Shaping an antibody to fit a lipocalin-like protein

The target is a lipocalin-like domain-containing protein from Mesorhizobium, possibly just one domain of it. The site is a patch of strands and neighboring loops, and the binder is an antibody Fv.

Target sequence: MPPGEDVPAKYVAFSGIWGGQLDGMYDGKLAVLTITRGGNVTATYAWGDVADNKPGVADGEGKIFGNTLKLRRLPNGADVSAVIQADGTLAVTYGLADRTYTGTFTKQ

Starting design: VH: QVQLVQSGAEVKKPGASVKVSCKASGYTFEEHILHWVRQAPGQGLEWMGYILPLLDVIKYNEKFKGKATMTSDTSASTAYMELSSLRSDDTAVYYCARLHSGRVKEDYWGQGTTVTVSS VL: DIVMTQSPSTLSASVGDRVTITCKASQSINKYLAWYQQKPGKAPKLLISDATKLQSGVPSRFSGSGSGTEFTLTISSLQPDDFATYFCQQRRSDPRTFGQGTKLEIK

Predicted starting complex, target first:
Amino acid sequence: MPPGEDVPAKYVAFSGIWGGQLDGMYDGKLAVLTITRGGNVTATYAWGDVADNKPGVADGEGKIFGNTLKLRRLPNGADVSAVIQADGTLAVTYGLADRTYTGTFTKQ
Amino acid sequence: QVQLVQSGAEVKKPGASVKVSCKASGYTFEEHILHWVRQAPGQGLEWMGYILPLLDVIKYNEKFKGKATMTSDTSASTAYMELSSLRSDDTAVYYCARLHSGRVKEDYWGQGTTVTVSS
Amino acid sequence: DIVMTQSPSTLSASVGDRVTITCKASQSINKYLAWYQQKPGKAPKLLISDATKLQSGVPSRFSGSGSGTEFTLTISSLQPDDFATYFCQQRRSDPRTFGQGTKLEIK
Repeated sequence: MPPGEDVPAKYVAFSGIWGGQLDGMYDGKLAVLTITRGGNVTATYAWGDVADNKPGVADGEGKIFGNTLKLRRLPNGADVSAVIQADGTLAVTYGLADRTYTGTFTKQ
Repeated sequence: QVQLVQSGAEVKKPGASVKVSCKASGYTFEEHILHWVRQAPGQGLEWMGYILPLLDVIKYNEKFKGKATMTSDTSASTAYMELSSLRSDDTAVYYCARLHSGRVKEDYWGQGTTVTVSS
Repeated sequence: DIVMTQSPSTLSASVGDRVTITCKASQSINKYLAWYQQKPGKAPKLLISDATKLQSGVPSRFSGSGSGTEFTLTISSLQPDDFATYFCQQRRSDPRTFGQGTKLEIK
């Protein structure tokens, strides 16, 4: 049971395994594994090809600010953030170099 | 206590296959990346790839595609690596490892499995 | 693939010596470098992560420095237990390549 006691329901909404496509073509998966009362998160992000980047996976830490989860910069240089939507999806932004890719991820 | 315990040494003839196991304990097996690394006699370390069961992610070092097949059994908390069409230059110690990362503060290595391929 | 080149390949030193091992990456790996110690018949032991972060239980005589493409492992006062082979590994991108190793021998 990943979320701890007293974790706000708004943070718990981020918990789980999420998948989708960035810009409708680049596969992504996000596993949000632990969430603390203060909104600190451990997660794993797996990416398919993104422009010139090869597929990979990295463990990361992140933090929830309001409705937005931001991960610390991944080893490949990517900045990943996710906004929880009213319909229960995540609006994911993947920033690499000077490029931004976006997509809607659904809980798996 | 995180532990990775590997299967025992194997002696095989050229052309055979071998399946090395890595049993994990002390953590939620499917949630963590597990790496495979080999070391041929008198040589350095070579990263072979990794598996992350939770997300169905498997990645091979291109050098080992077609040679190695990585699988896992989450109910047994066990990862496997099968080596096919063995040749003498596949003789090595094969390690599984859970490496330090943003979620994991320490490395955990299996004890290694020696695979010897000789005629 | 990112090639990791260590120098020297073999180093002879005496107890009490200051020892420096270098590792050069063929392209920037930012801080994503690990240093390992390996003794015969044993799995590698992580000494330093993220170029400079000393692992728990590792003696303070070990230190790491560098970023980008050039990295250094230093042992400030060599002890008998430190005679081993040392490897760097980059963890920025796959394949997560190792350096070829540096064998540290007793003089």

H: and L: mark the antibody's heavy and light chains, each numbered sequentially, and target residues have no prefix. The site mixes nonpolar I17, A31, L33 and V57 with polar T44 and charged K29 and D59, while P75 and N76 lie in a loop. However plausible they seem, all structures and binding effects here are computed, not measured.

In the first trial, swap in H:D56W/L:R91F and predicted binding ends up far weaker. Originally, H:D56 in CDR-H2 grazes K29 and L:R91 in CDR-L3 grazes P75. With both charges replaced by bulky aromatics, the antibody cannot be placed reliably, and either change could be responsible.

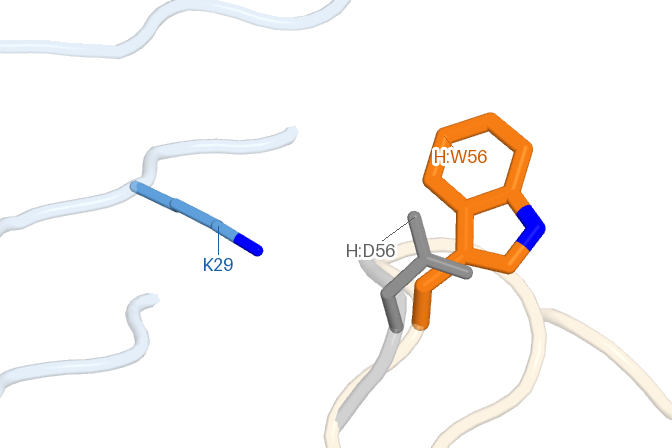
H:D56W near K29, with the old side chain in gray, the new one in orange and the target residue in blue. In every panel, a dashed line is a polar contact in that particular model; the discussion ignores those that don't recur across predictions.

H:S101N/H:R103H, within CDR-H3, is predicted to strongly disfavor binding. H:S101 hydrogen-bonds to D59, while H:R103 forms a salt bridge with it and lies against L33 and T42. The variant has no dependable pose, perhaps because asparagine and a shorter, mostly neutral histidine cannot reproduce that arrangement around the acid.

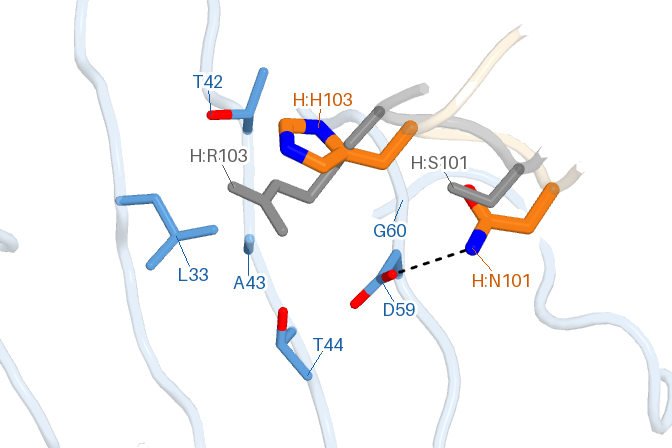
H:S101N/H:R103H beside target L33, T42 and D59.

The H:E31R/H:G102S variant looks like a better binder than the starting design in the prediction. In CDR-H1, H:R31 rests on L33 as the glutamate did. In CDR-H3, the glycine only brushed D59 and E61, whereas serine hydrogen-bonds to the D59 backbone. That bond may help, though the two changes are not tested apart. Both carry forward into the best design so far.

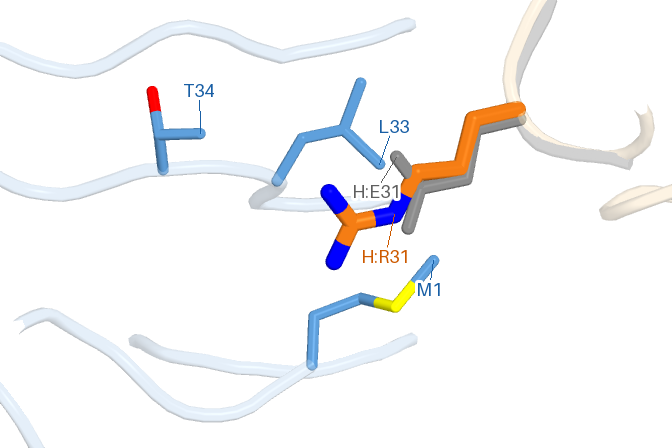
H:E31R beside target M1, L33 and T34.

Swap in H:E106K and the antibody ends up a weaker predicted binder. Neither residue at this CDR-H3 position touches the target steadily, so the contacts do not explain the cost of reversing the charge.

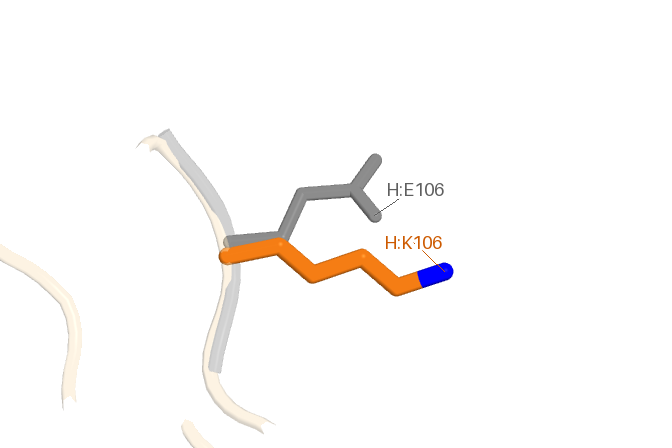
H:E106K, with no target residue near enough to draw.

H:L55N, within CDR-H2, is expected to disfavor binding sharply. The leucine sits against K29 and A31, and its backbone hydrogen-bonds to K29. Asparagine is similar in size but polar, and leaves no trustworthy pose, which suggests that this spot needs a nonpolar side chain.

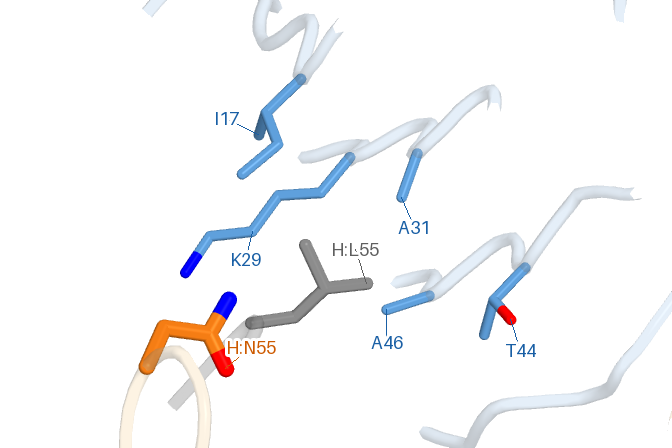
H:L55N laid onto the earlier design's pose, near target I17, K29 and A31.

The H:H32Y/H:P53S variant looks neither better nor worse in predicted binding, and is not kept. These CDR-H1 and CDR-H2 positions make no lasting target contact before or after, which may be why they tolerate the changes.

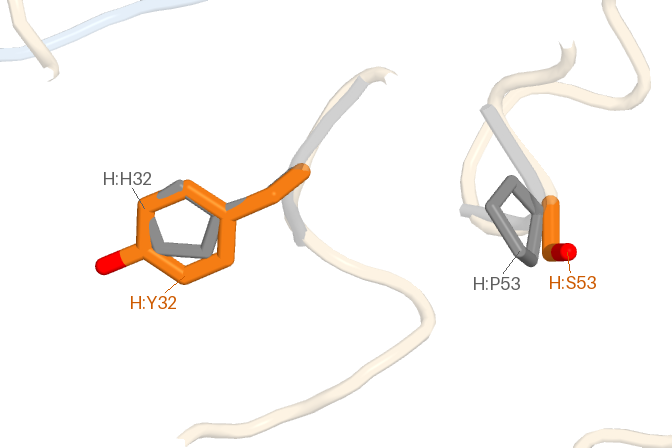
H:H32Y/H:P53S, with no target residue in drawing range.

Swap in H:I33F/H:R103K and modelled binding becomes far weaker. H:I33 in CDR-H1 leans on target V57, and H:R103 pairs with D59, but the variant cannot be positioned with confidence. Phenylalanine may crowd V57, or lysine may keep arginine's charge without matching its reach and flat, hydrogen-bonding tip. The trial cannot separate these possibilities.

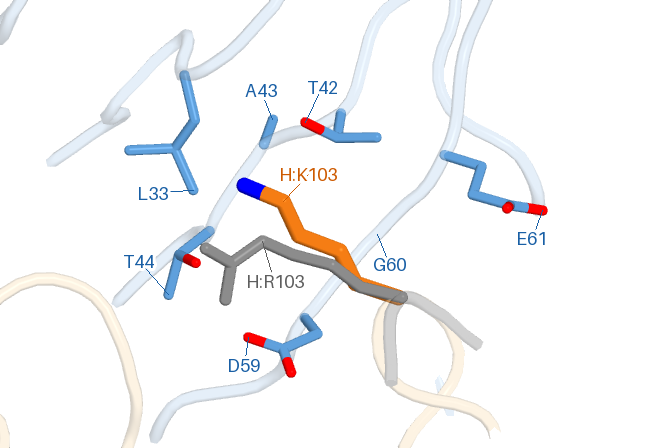
H:R103K laid onto the earlier design's pose, near target L33, T42 and D59.

L:R92T, within CDR-L3, has a roughly neutral influence on predicted binding. In the best design so far, the arginine hydrogen-bonds to the P75 backbone, while threonine only skims P75 and N76. That bond seems dispensable, but with nothing gained, arginine stays.

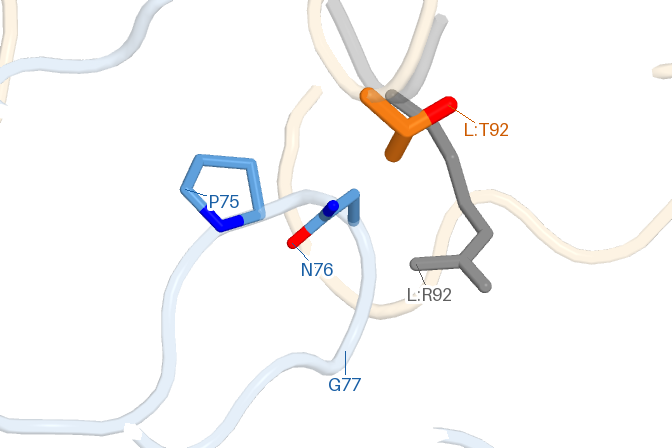
L:R92T beside target P75, N76 and G77.

The H:R31Y/H:R103I variant is predicted to be a worse binder than the best design so far. H:Y31 touches M1 instead of L33. H:I103 lies against T42, D59 and G60, but gives up L33 and the salt bridge. Nearby, H:S101 stops packing against D59, although H:S102 gains a hydrogen bond to D59 and H:L55 reaches T44. The new contacts apparently fail to make up for the lost ones.

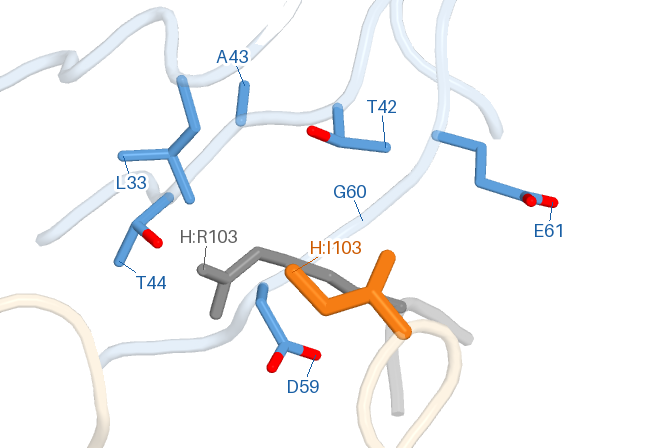
H:R103I beside target L33, T42, D59 and G60.

Swap in H:L54V and computed binding ends up weaker. Both side chains contact I17 from CDR-H2, so no lost partner explains it. The shorter valine may simply cover this nonpolar surface less well.

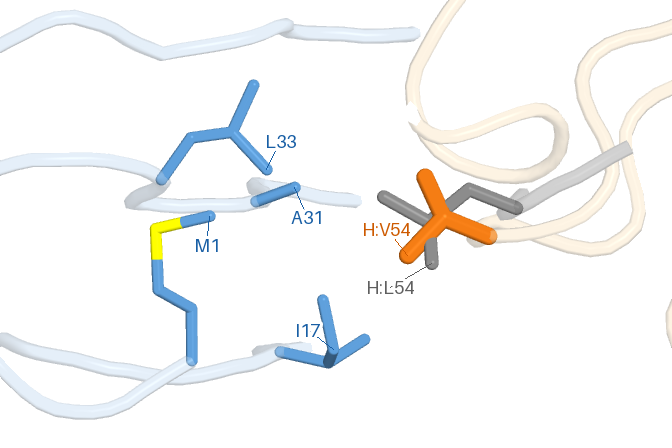
H:L54V beside target I17, A31 and L33.

H:L52V/H:L55I, within CDR-H2, is predicted to disfavor binding. H:V52 settles against target V57, where leucine only grazed T44 and V57. H:I55 keeps the backbone hydrogen bond to K29 but no longer packs against K29 or A31, and H:V57 loses touch with target V57. Although the changes come together, this hints that shape matters at H:55 as well as nonpolar character.

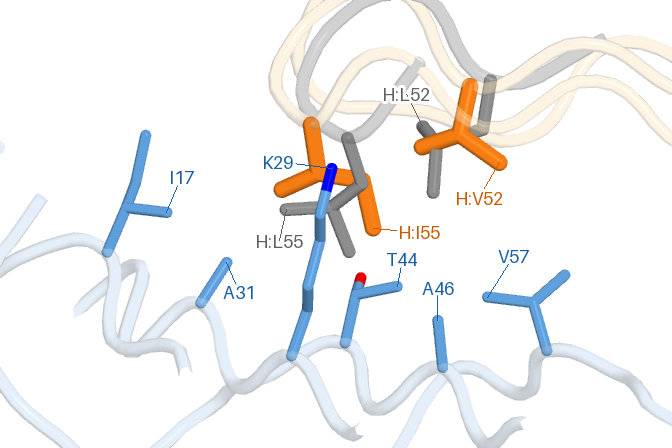
H:L52V/H:L55I beside target K29, A31, T44 and V57.

The H:L52Y/H:P53S variant looks like a far better binder in the prediction, and becomes the best design so far. Where leucine made only glancing contact, H:Y52 lies against T44 and V57 and hydrogen-bonds to T44. H:L55 also reaches A46, while L:R96 loses its hydrogen bond to the target V57 backbone. Tyrosine's ring and hydroxyl suit a partly polar surface, making it the likelier cause, since H:53 has no steady contact either way. Still, tyrosine is never tried alone, and both changes carry forward.

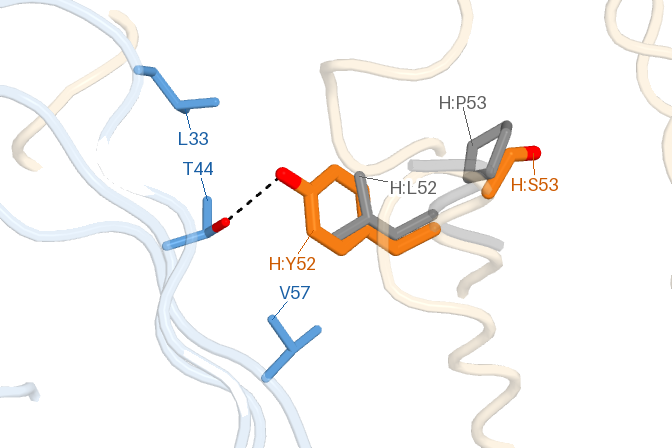
H:L52Y/H:P53S beside target L33, T44 and V57.

Swap H:E106K into this newer design and predicted binding stays about the same, so glutamate remains. Again neither residue holds a target contact, leaving it unclear why the same change carried a cost earlier.

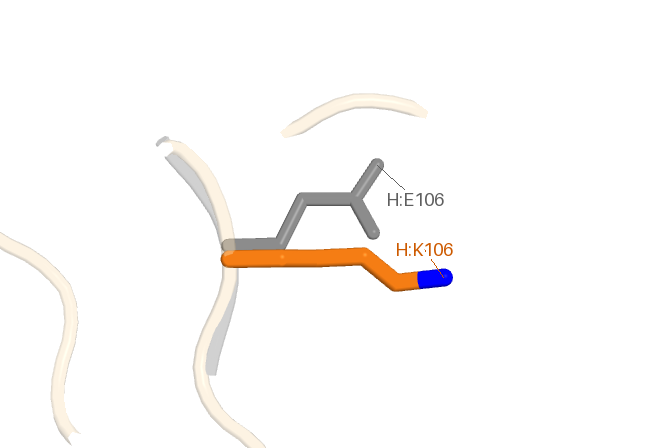
H:E106K, with no target residue close enough to show.

L:R92H, within CDR-L3, is expected to have little influence on binding and is not kept. Histidine only brushes P75, losing arginine's hydrogen bond to its backbone. As with threonine, the side chain here seems to matter little.

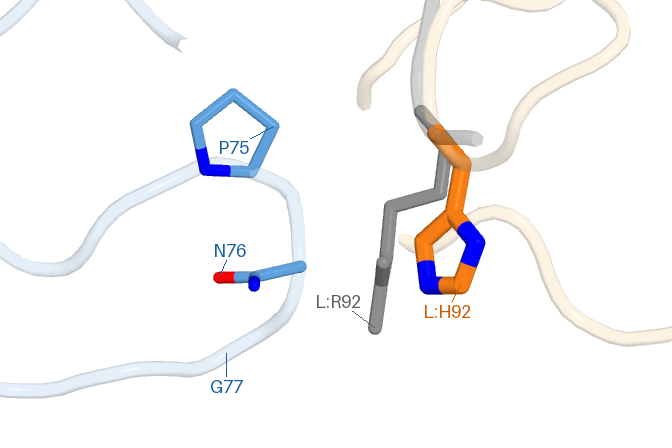
L:R92H beside target P75, N76 and G77.

The L:P95A variant looks like a better predicted binder, and becomes the best design so far. Neither residue at this CDR-L3 position has a steady target contact, but others shift. L:R92 now rests on N76 with a hydrogen bond between their backbones, and H:L55 reaches I17. Meanwhile H:S102 loses its bond to the D59 backbone and its packing against E61, and H:V57 leaves target V57. Removing proline's rigid ring may let the loop, and the interface with it, settle differently.

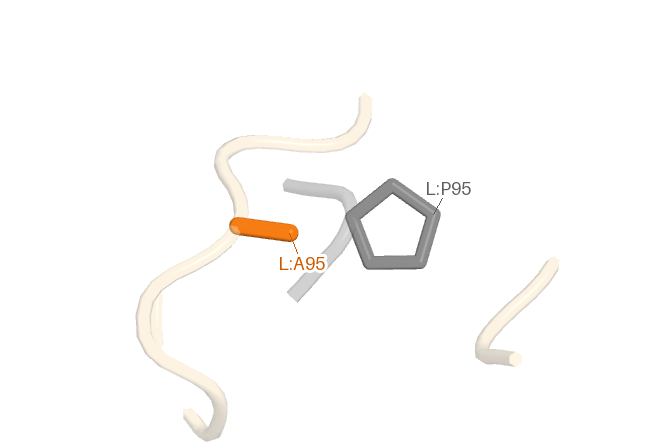
L:P95A, with no target residue near enough to draw.

Swap in H:S102T and the antibody is predicted to bind much as before, so serine stays. By now the serine only skims D59, E61 and P75, whereas threonine packs against D59, G60 and E61. Closer contact does not necessarily bring a benefit.

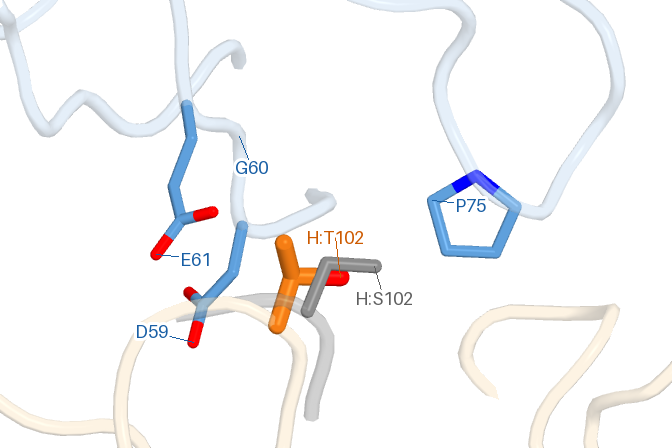
H:S102T beside target D59, G60, E61 and P75.

H:S101G/L:D94A, within CDR-H3 and CDR-L3, is predicted to strongly disfavor binding. Glycine loses serine's hydrogen bond to D59 and hardly meets it. L:D94 rests on W47 and hydrogen-bonds to the target V57 backbone, while alanine merely grazes G56. Contacts of H:L55 with I17 and H:V57 with G56 also go, as does the salt bridge from H:E62 to K54. Each change removes a hydrogen-bonding side chain, so either or both may loosen the wider interface.

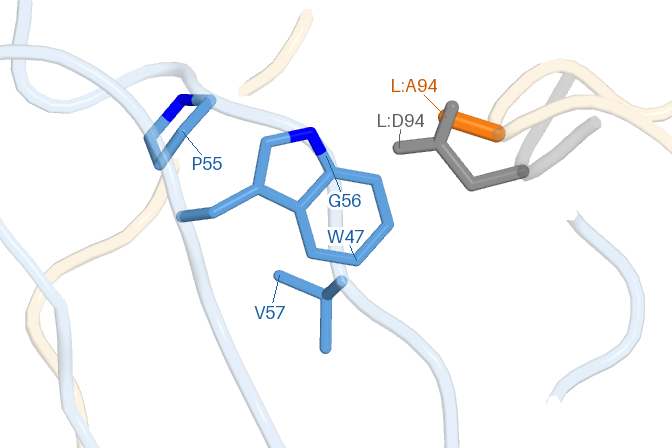
L:D94A beside target W47, G56 and V57.

The best design overall carries H:E31R/H:L52Y/H:P53S/H:G102S/L:P95A. It is predicted to bind far better than the start, with a confidently modelled interface.

Final design: VH: QVQLVQSGAEVKKPGASVKVSCKASGYTFERHILHWVRQAPGQGLEWMGYIYSLLDVIKYNEKFKGKATMTSDTSASTAYMELSSLRSDDTAVYYCARLHSSRVKEDYWGQGTTVTVSS VL: DIVMTQSPSTLSASVGDRVTITCKASQSINKYLAWYQQKPGKAPKLLISDATKLQSGVPSRFSGSGSGTEFTLTISSLQPDDFATYFCQQRRSDARTFGQGTKLEIK

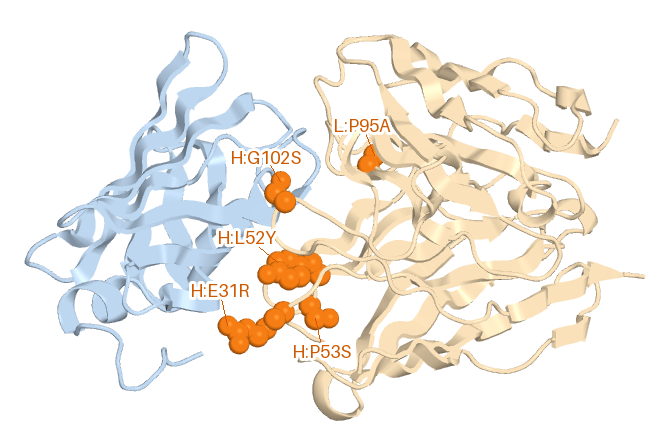
The final complex, with the target in pale blue, the binder in pale orange and side chains that differ from the start as orange spheres.

Against this target, the predictions favor close nonpolar cover over the strands: leucine at H:54 for I17, leucine at H:55 for I17, K29, A31 and A46, and H:I33, H:Y50 and H:Y52 around target V57, with H:Y52 also hydrogen-bonding to T44. They favor serine at H:101 and arginine at H:103 as partners for D59, arginine at H:31 over L33, and aspartate at L:94 beside W47. Much of this rests on paired changes, and H:Y50 is never varied. In CDR-L3, alanine is preferred to proline at L:95, while L:92 is tolerant in the designs tested. The predictions argue against shortening H:L54, making H:L55 polar and, less certainly, branching it differently, adding aromatics at H:56 and L:91 together, or stripping D59 of its polar partners.